# A nanobody against a ketosteroid isomerase-like protein

A site that mixes aromatic rings with charged loops sets a binder two chemical tasks: to cover nonpolar surface, and to repay every polar group for the water it gives up. The ketosteroid isomerase-like protein from Microbacterium posed both, with tryptophans and tyrosines on its helices and strands and aspartates in the adjoining loops.

Target sequence: MDDREKTDAAARAWVEKYVTAWRTNDPADIGALFTPDVEYRFEPWEEPIRGSEAITAEWIKRADDPGTYEFTWDVAGVDGSRAFIEAETRYDDGNHYRNMWVVDLADDGRARRFTEWWMKQRE

Starting nanobody: EVQLVESGGGLVQAGGSLRLFCAASGFTVSRASMAWLRQAPGKRREWVALIAYTGDTDYADSVKDRFTISRDNAKNTVSLQMNSLKPEDTAIYFCARERRPGPPLWGQGTQVTVSS

Folding the sequences together gives this model.
């Protein structure tokens, strides 16, 4: 398996773990996604939330009830340890977002950097 | 149409109380994590109180023991009881639905003014 195939497989596994954590909202599942020193940006221009413990606390404050959203995704590309995920998120309030997730993976499959790019889909 | 509409703001003397209401349409409040935030003139919007979809609540240190967030599932509303109000509580108060991912859904806000 070449490096691109390894990164693609690691990214797919990571997104599936993210979706699981999103469904469970369990601190253990959330914390397992990230390295201890991760940087997480909810929007590309924001200062990151730093560290898996801080991210877990923020996640729990903003948690979604599992039945209130639909999420579809695919890996659009990889470069080195970085993956680009194209996605759509549809909420039960009618809001529809297009997402581009940019994730840098550590060797153990956890994210060391994650940036959400989202755009509200126009009607 | 999805909306969050705040009400109950106004002018109150220091030491007084107000109750803010947030009416939600287009989604079920009991299935959402809901928050109150506020923005004073010239300051950043700051988080005040939260009620998670689980029912768990949390508060900013500056309002603990004075403010209480609650929800009424039958009316599909969230409320903020504000007691022992201080002039520094003067702000526009916003109701929000928190989400992952994407930005919160915001209401338009309601003005609270606390006179000394």
């Amino acid at each position: 398996m070449d490096d691109r195939e390894k990164t693609d497989a690691a990214a797919r596994a990571w997104v599936e773990k993210y979706v699981t954590a999103w469904r469970t909202n369990d601190p253990a599942d959330i914390g397992a996604l990230f390295t201890p020193d991760v940087e997480y940006r909810f929007e590309p221009w924001e200062e990151p939330i730093r560290g898996s413990e801080a991210i877990t606390a923020e996640w729990i404050k903003r948690a979604d009830d599992p039945g209130t959203y639909e999420f579809t995704w695919d890996v659009a590309g990889v470069d080195g340890s970085r993956a680009f995920i194209e996605a759509e998120t549809r909420y039960d309030d009618g809001n529809h977002y297009r997402n581009m997730w940019v994730v840098d993976l550590a060797d153990d499959g956890r994210a060391r950097r994650f940036t959400e790019w989202w755009m509200k889909q126009r009607e | 149409e999805v909306q969050l509409v705040e009400s109950g703001g106004g002018l109150v003397q220091a030491g007084g109380s107000l109750r803010l209401f947030c009416a939600a349409s287009g989604f079920t409040v009991s299935r959402a994590s809901m928050a109150w935030l506020r923005q004073a003139p010239g300051k950043r919007r700051e988080w005040v109180a939260l009620i998670a979809y689980t029912g768990d609540t949390d508060y900013a240190d500056s309002v603990k023991d004075r403010f209480t967030i609650s929800r009424d599932n039958a009316k599909n509303t969230v409320s903020l009881q504000m007691n022992s109000l201080k002039p520094e509580d003067t702000a526009i108060y916003f109701c929000a639905r928190e989400r992952r991912p994407g930005p919160p859904l915001w209401g338009q806000g309601t003005q609270v003014t606390v006179s000394s």

Residues are numbered sequentially along each chain, not by an antibody scheme. All structures and binding changes described here came from a computational model, and none was measured. Each trial made one swap in the parent sequence, meaning the best design up to that point.

## Arginine in place of Tyr53

The first trial put arginine in place of Tyr53, in the binder's CDR2 loop, and predicted binding dropped. Tyrosine had hydrogen-bonded to the target's Asn25 and lain against Ala63, Asp64 and Asp65. Arginine formed a salt bridge with Asp65 and a hydrogen bond to the Ala63 backbone, while contacts shifted elsewhere too. The new pairings apparently did not repay the loss of the ring, and tyrosine stayed.

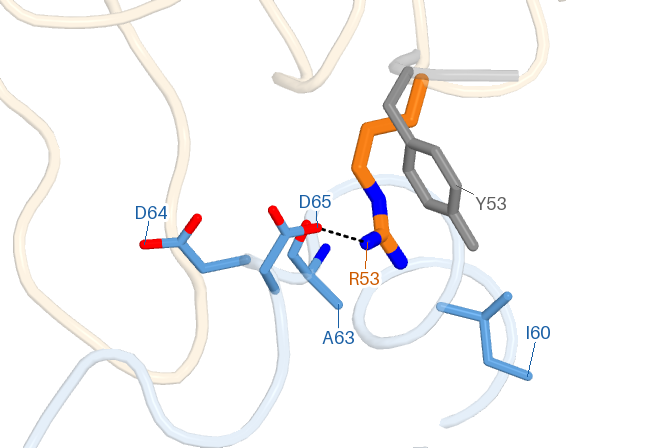
Arginine (orange) in place of Tyr53 (gray, from the old binder laid onto the new pose), with target residues Ile60, Ala63, Asp64 and Asp65 in blue. Only one of the repeated predictions is pictured each time, with dashes for its possible hydrogen bonds; a bond that most other predictions lack is treated as absent in the text.

## Asparagine in place of Pro101

On this prediction, asparagine in place of Pro101, in CDR3, made binding far stronger. Proline had rested against the target's Trp22 and Trp101. Asparagine kept the Trp22 contact and a backbone hydrogen bond to Tyr91, and added hydrogen bonds to the target's Thr89 and Asn99. Proline has no hydrogen to donate, so the gain plausibly came from satisfying polar groups among the rings. The binder's Arg100 lost its salt bridge to Glu116 along the way. Asn101 entered the parent sequence.

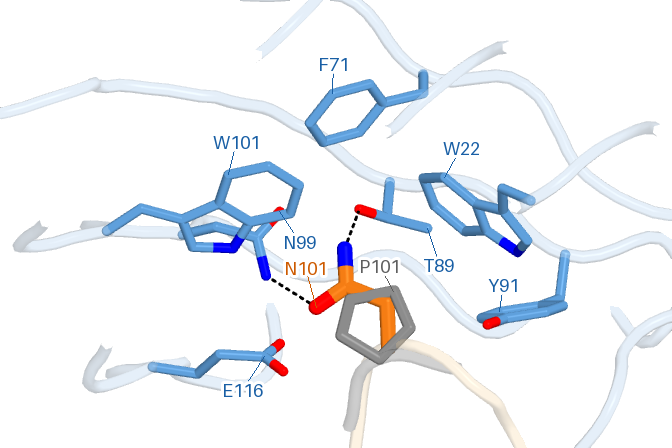
Asparagine in place of Pro101, with target residues including Trp22, Thr89, Tyr91 and Asn99.

## Serine in place of Tyr53

The model indicated that serine in place of Tyr53 weakened the interface. In the new parent sequence, tyrosine covered the target loop from Ala63 to Pro66 and still reached Asn25. Serine offered only a hydrogen bond to Asp65. A hydroxyl without the ring was probably too small to span this surface, and the swap was discarded.

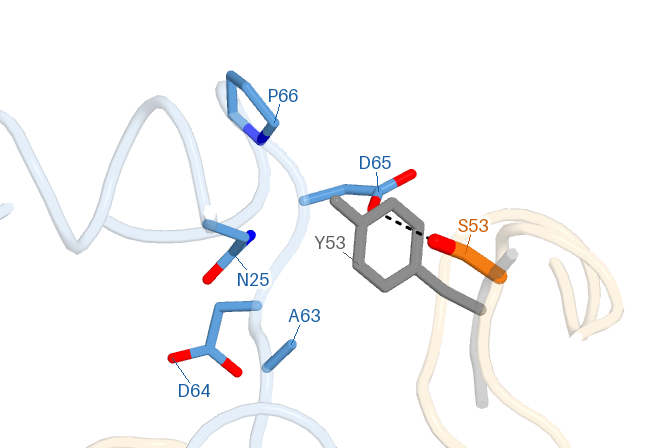
Serine in place of Tyr53, beside the target's Asn25 and Ala63 to Pro66.

## Aspartate in place of Arg97

The variant with aspartate in place of Arg97, in CDR3, was predicted to perform worse than the parent sequence. Arginine had formed salt bridges with the target's Asp92 and Asp93. Aspartate lost them and set a negative charge close to Asp93, while the binder's Arg99 slipped off the target's Asn95 and Tyr97. Repulsion was a likely contributor, and arginine was retained.

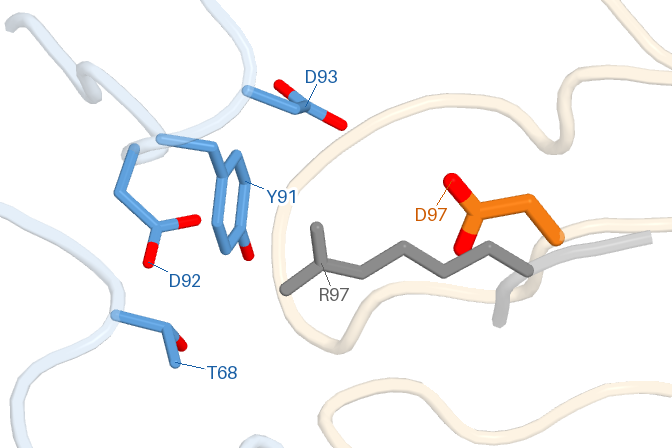
Aspartate in place of Arg97, near the target's Tyr91, Asp92 and Asp93.

## Glutamate in place of Leu50

Glutamate in place of Leu50, in CDR2, made for an essentially unchanged binder in the model. Both side chains lay against the target's Lys61. Despite its opposite charge, glutamate formed no salt bridge with that lysine, and the one from the binder's Asp58 disappeared. Simple contact seemed to suffice here, and the parent sequence kept leucine.

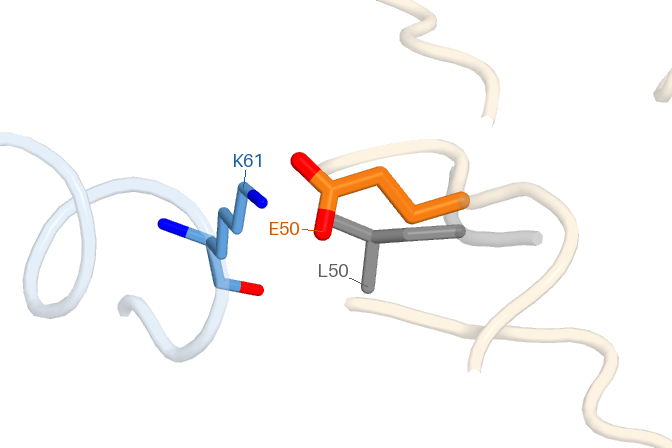
Glutamate in place of Leu50, next to the target's Lys61.

## Asparagine in place of Tyr53

With asparagine in place of Tyr53, computed binding fell. Like serine, it hydrogen-bonded to the target's Asp65 but gave up Asn25 and the broad contact with the loop. The binder's Ser33 and Leu105 picked up contacts with the target's Lys61 and Asp93, respectively, which evidently did not compensate. Tyrosine remained.

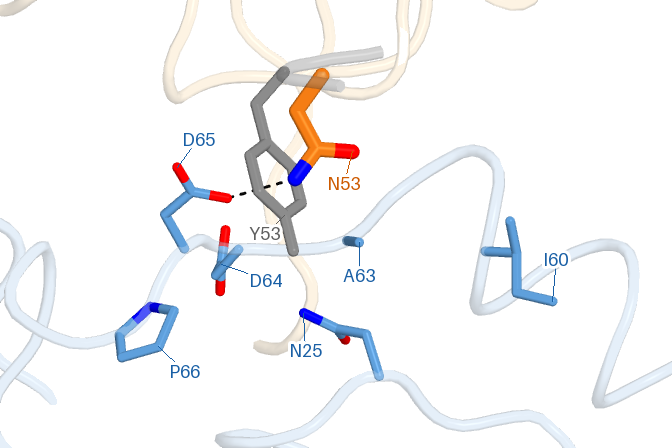
Asparagine in place of Tyr53, with the target's Asn25, Ile60 and Ala63 to Pro66.

## Tyrosine in place of Arg97

By this prediction, tyrosine in place of Arg97 left binding about the same. The salt bridges to the target's Asp92 and Asp93 gave way to packing and a hydrogen bond at Asp93. Read alongside the aspartate trial, this suggested that positive charge was dispensable, provided the replacement could still engage the acidic loop. With no gain, the swap was not adopted.

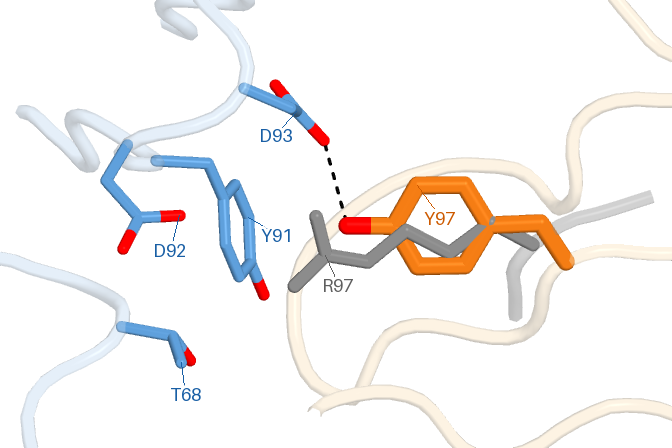
Tyrosine in place of Arg97, near the target's Tyr91, Asp92 and Asp93.

## Glutamine in place of Arg99

According to the model, glutamine in place of Arg99, in CDR3, weakened the interface. Arginine had stretched across the target's Tyr91, Asn95 and Tyr97, hydrogen-bonding to Tyr97 and pairing with Asp93. Glutamine kept only the Tyr91 contact, and salt bridges gained elsewhere did not rescue it. Arginine's length and flat, charged tip appeared well matched to tyrosines bordered by an acid, and it stayed.

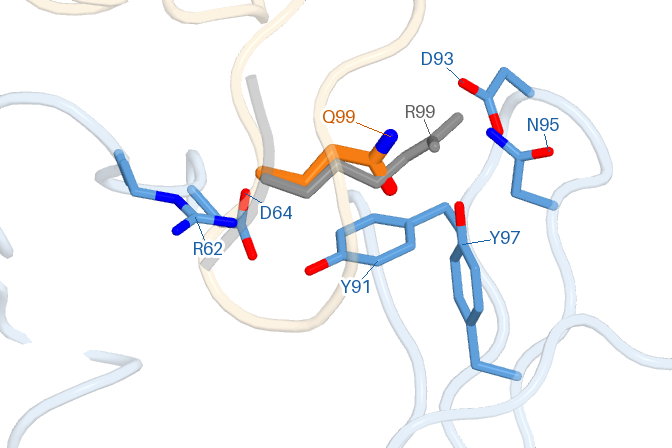
Glutamine in place of Arg99, with target residues including Tyr91, Asp93, Asn95 and Tyr97.

## Arginine in place of Tyr53, alongside Asn101

Arginine in place of Tyr53, now tested with Asn101 present, performed worse than the parent sequence in the prediction. It touched and paired with the target's Asp65 but abandoned Asn25, Ala63, Asp64 and Pro66. Every replacement so far had lost the Asn25 hydrogen bond and most or all of the loop packing, so either or both could explain the preference for tyrosine, which was kept.

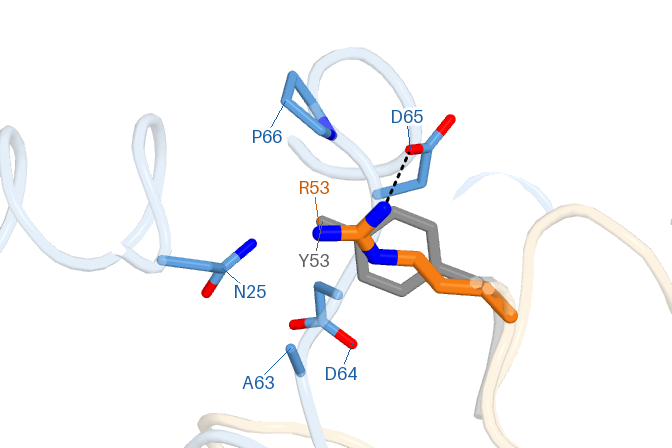
Arginine in place of Tyr53, beside the target's Asn25 and Ala63 to Pro66.

## Lysine in place of Leu105

Lysine in place of Leu105, in CDR3, made for a poorer predicted binder. Leucine had only grazed the target's Asp93 and Asn95, and lysine found no stable partner despite the nearby acid. The salt bridge from the binder's Asp58 to the target's Lys61 also vanished, but it had gone without penalty in the Leu50 trial. The contacts did not clearly explain the decline, and leucine stayed.

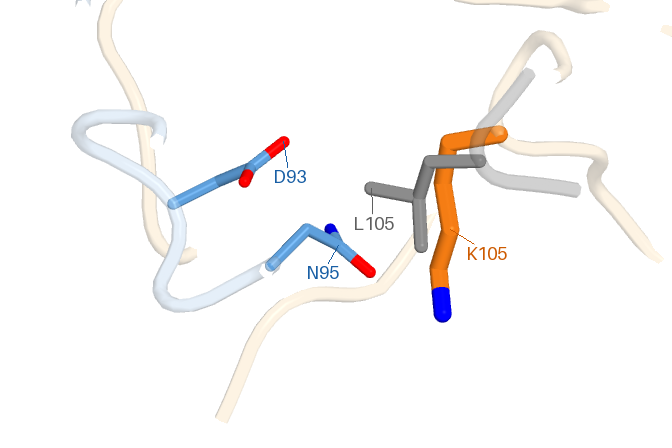
Lysine in place of Leu105, near the target's Asp93 and Asn95.

## Lysine in place of Ser33

When lysine was tried in place of Ser33, in CDR1, predicted binding dropped sharply. Serine had hydrogen-bonded to the backbone of the target's Ala63. The variant could not be placed on the target reliably, so its contacts were unknown. A long cation may have been hard to accommodate near the target's Lys61 and Arg62, and the swap was rejected.

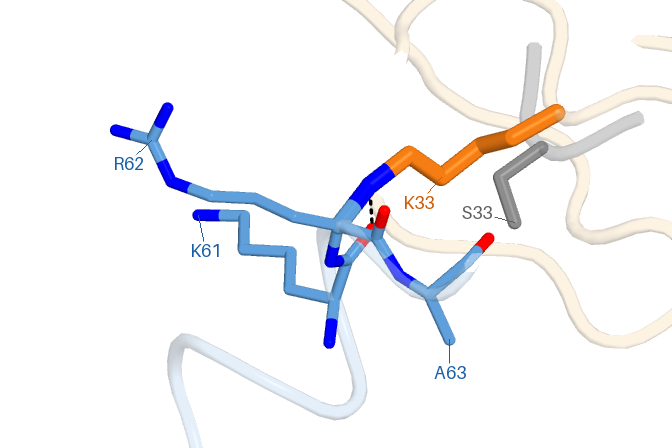
Lysine in place of Ser33, with the target's Lys61, Arg62 and Ala63.

## Serine in place of Gly26

On this prediction, serine in place of Gly26, in CDR1, strengthened binding. Neither residue did more than brush the target's Asp92 and Asp93. However, the binder's framework residue Gln3 gained hydrogen bonds to Asn95 and the Asp93 backbone, while its Val2 left Asp93. The benefit was probably indirect: serine is less flexible than glycine and may have repositioned the neighboring chain. Ser26 was carried forward.

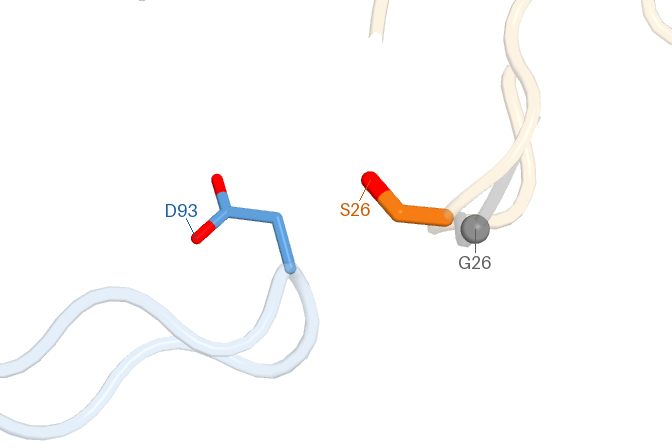
Serine in place of Gly26, near the target's Asp93.

## Tyrosine in place of Arg31

The model found that tyrosine in place of Arg31, in CDR1, greatly weakened the interface. Arginine had packed against the target's Asp65 and Thr68, formed a salt bridge with Asp65 and hydrogen-bonded to the Pro66 backbone. Tyrosine made only glancing contact with Asp65 and Thr68. This part of the loop appeared to need a flexible, positively charged donor, so arginine was kept.

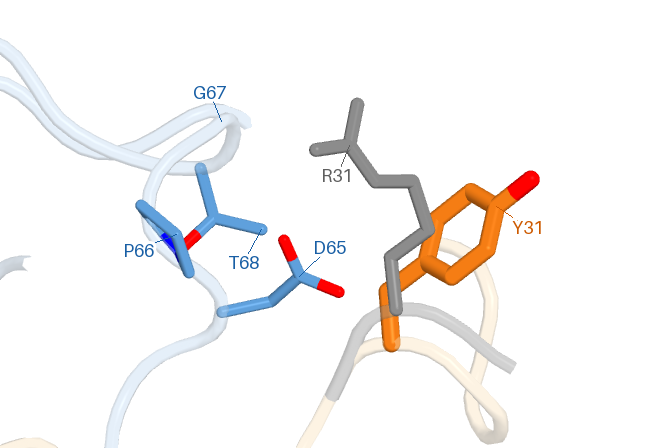
Tyrosine in place of Arg31, beside the target's Asp65, Pro66, Gly67 and Thr68.

## Leucine in place of Arg100

The variant with leucine in place of Arg100, in CDR3, was predicted to outperform the parent sequence. Arginine had lain against the target's Trp22, Trp59 and Asp64 and hydrogen-bonded to Tyr40. Leucine gave up the Tyr40 bond but nestled among Tyr18, Trp22, Phe42 and Trp59, preserving the backbone hydrogen bonds to Arg62 and Asp64.

A nonpolar side chain probably filled this aromatic pocket without the cost of burying a charge. The binder's Asn101 also adjusted, exchanging its hydrogen bond to Thr89 for one to Tyr18. Leu100 joined the parent sequence.

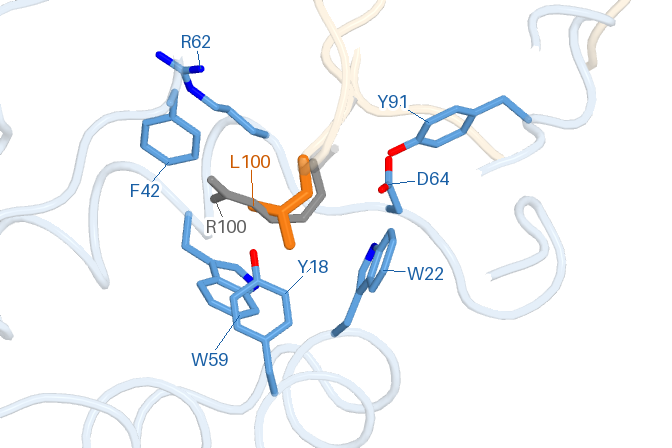
Leucine in place of Arg100, among target residues including Tyr18, Trp22, Phe42 and Trp59.

## Alanine in place of Ser33

Alanine in place of Ser33 made for a comparable binder, as modelled. The hydrogen bond to the backbone of the target's Ala63 was lost, and the methyl group settled against Arg62. Together with the lysine trial, this suggested that small size mattered more here than the hydroxyl. The parent sequence kept serine.

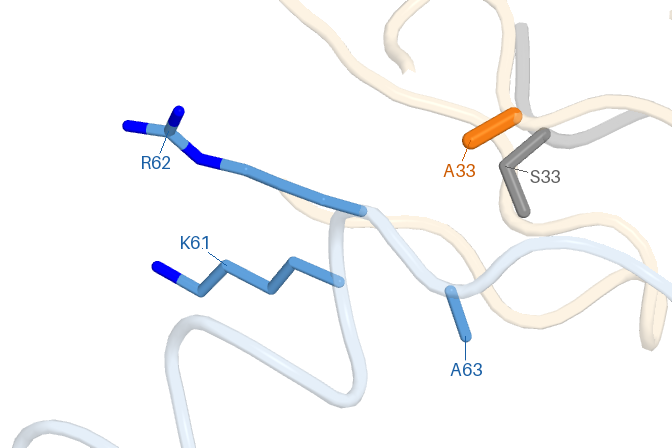
Alanine in place of Ser33, with the target's Lys61, Arg62 and Ala63.

## Tryptophan in place of Asn101

With tryptophan in place of Asn101, computed binding declined. The indole touched a wide stretch of the target, including Trp22, Tyr91, Tyr97 and Trp118, but the hydrogen bonds to Tyr18, Tyr91 and Asn99 were gone. The binder's Leu100 also lost contact with the target's Phe42. As with proline, nonpolar contact seemed a poor substitute for hydrogen bonding, and asparagine stayed.

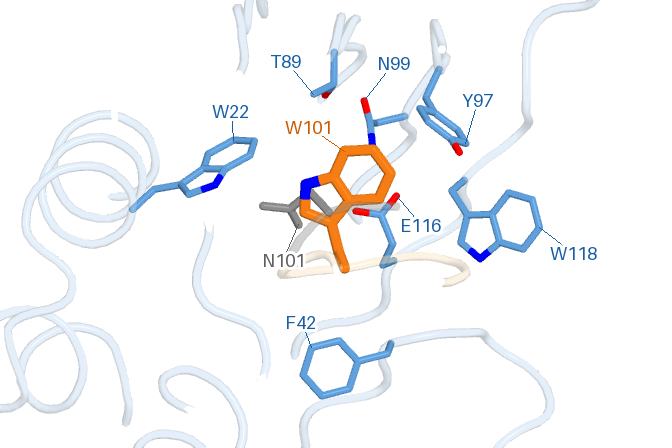
Tryptophan in place of Asn101, with target residues including Trp22, Phe42, Tyr97 and Trp118.

## Tyrosine in place of Leu105

By this prediction, tyrosine in place of Leu105 made binding weaker. Leucine by now rested against the target's Asp93, whereas tyrosine held no lasting contact, and the binder's Gln3 lost its hydrogen bonds to Asp93 and Asn95. Since lysine had also failed to engage, leucine may simply have fitted this edge of the interface better. It was retained.

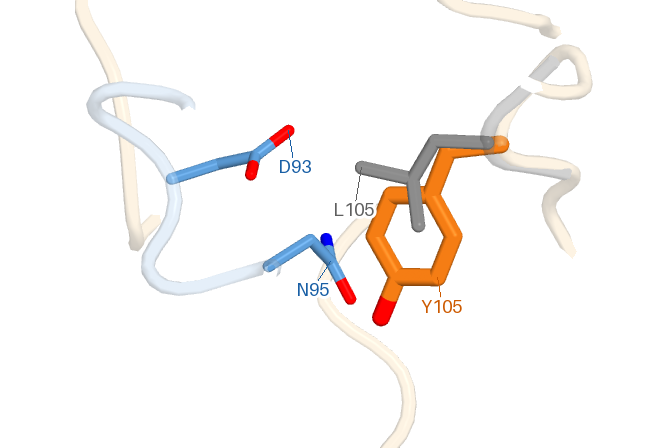
Tyrosine in place of Leu105, near the target's Asp93 and Asn95.

## The resulting design

The best design carried serine in place of Gly26, leucine in place of Arg100 and asparagine in place of Pro101. It was predicted to bind far better than the starting nanobody, with a confidently modelled interface.

Final sequence: EVQLVESGGGLVQAGGSLRLFCAASSFTVSRASMAWLRQAPGKRREWVALIAYTGDTDYADSVKDRFTISRDNAKNTVSLQMNSLKPEDTAIYFCARERLNGPPLWGQGTQVTVSS

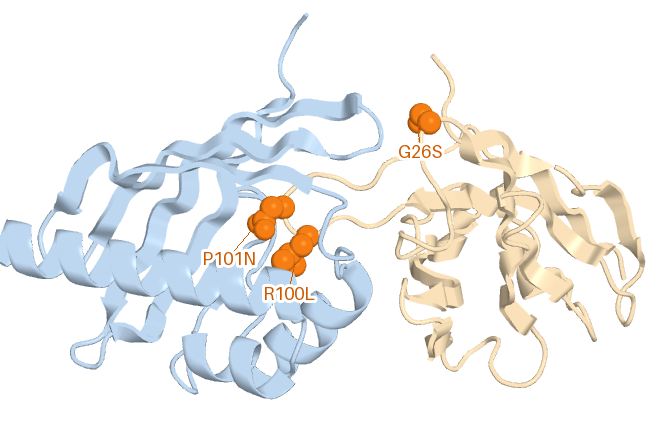
The final complex, with the target in pale blue, the binder in pale orange and side chains that differ from the start as orange spheres.

## What the target asked of a binder

At the center, the predictions favored a nonpolar side chain next to a small polar one: the binder's Leu100 in the pocket lined by the target's Tyr18, Trp22, Phe42 and Trp59, and its Asn101 hydrogen-bonding alongside. Around them, they favored the binder's Arg31 at the target's Asp65, its Arg99 across the target's Asp93 and neighboring tyrosines, and its Tyr53 spanning the target's Asn25 and the Ala63 to Pro66 loop.

Elsewhere on the binder, position 33 did best with a small residue, position 26 with serine and position 105 with leucine. Position 97 accepted arginine or tyrosine, and position 50 leucine or glutamate. The predictions argued against an acid at 97, lysine at 33, proline or tryptophan at 101, and the loss of Arg31, Tyr53 or Arg99. In these models, a new salt bridge or a wider contact did not pay when it displaced a side chain that already matched its surroundings.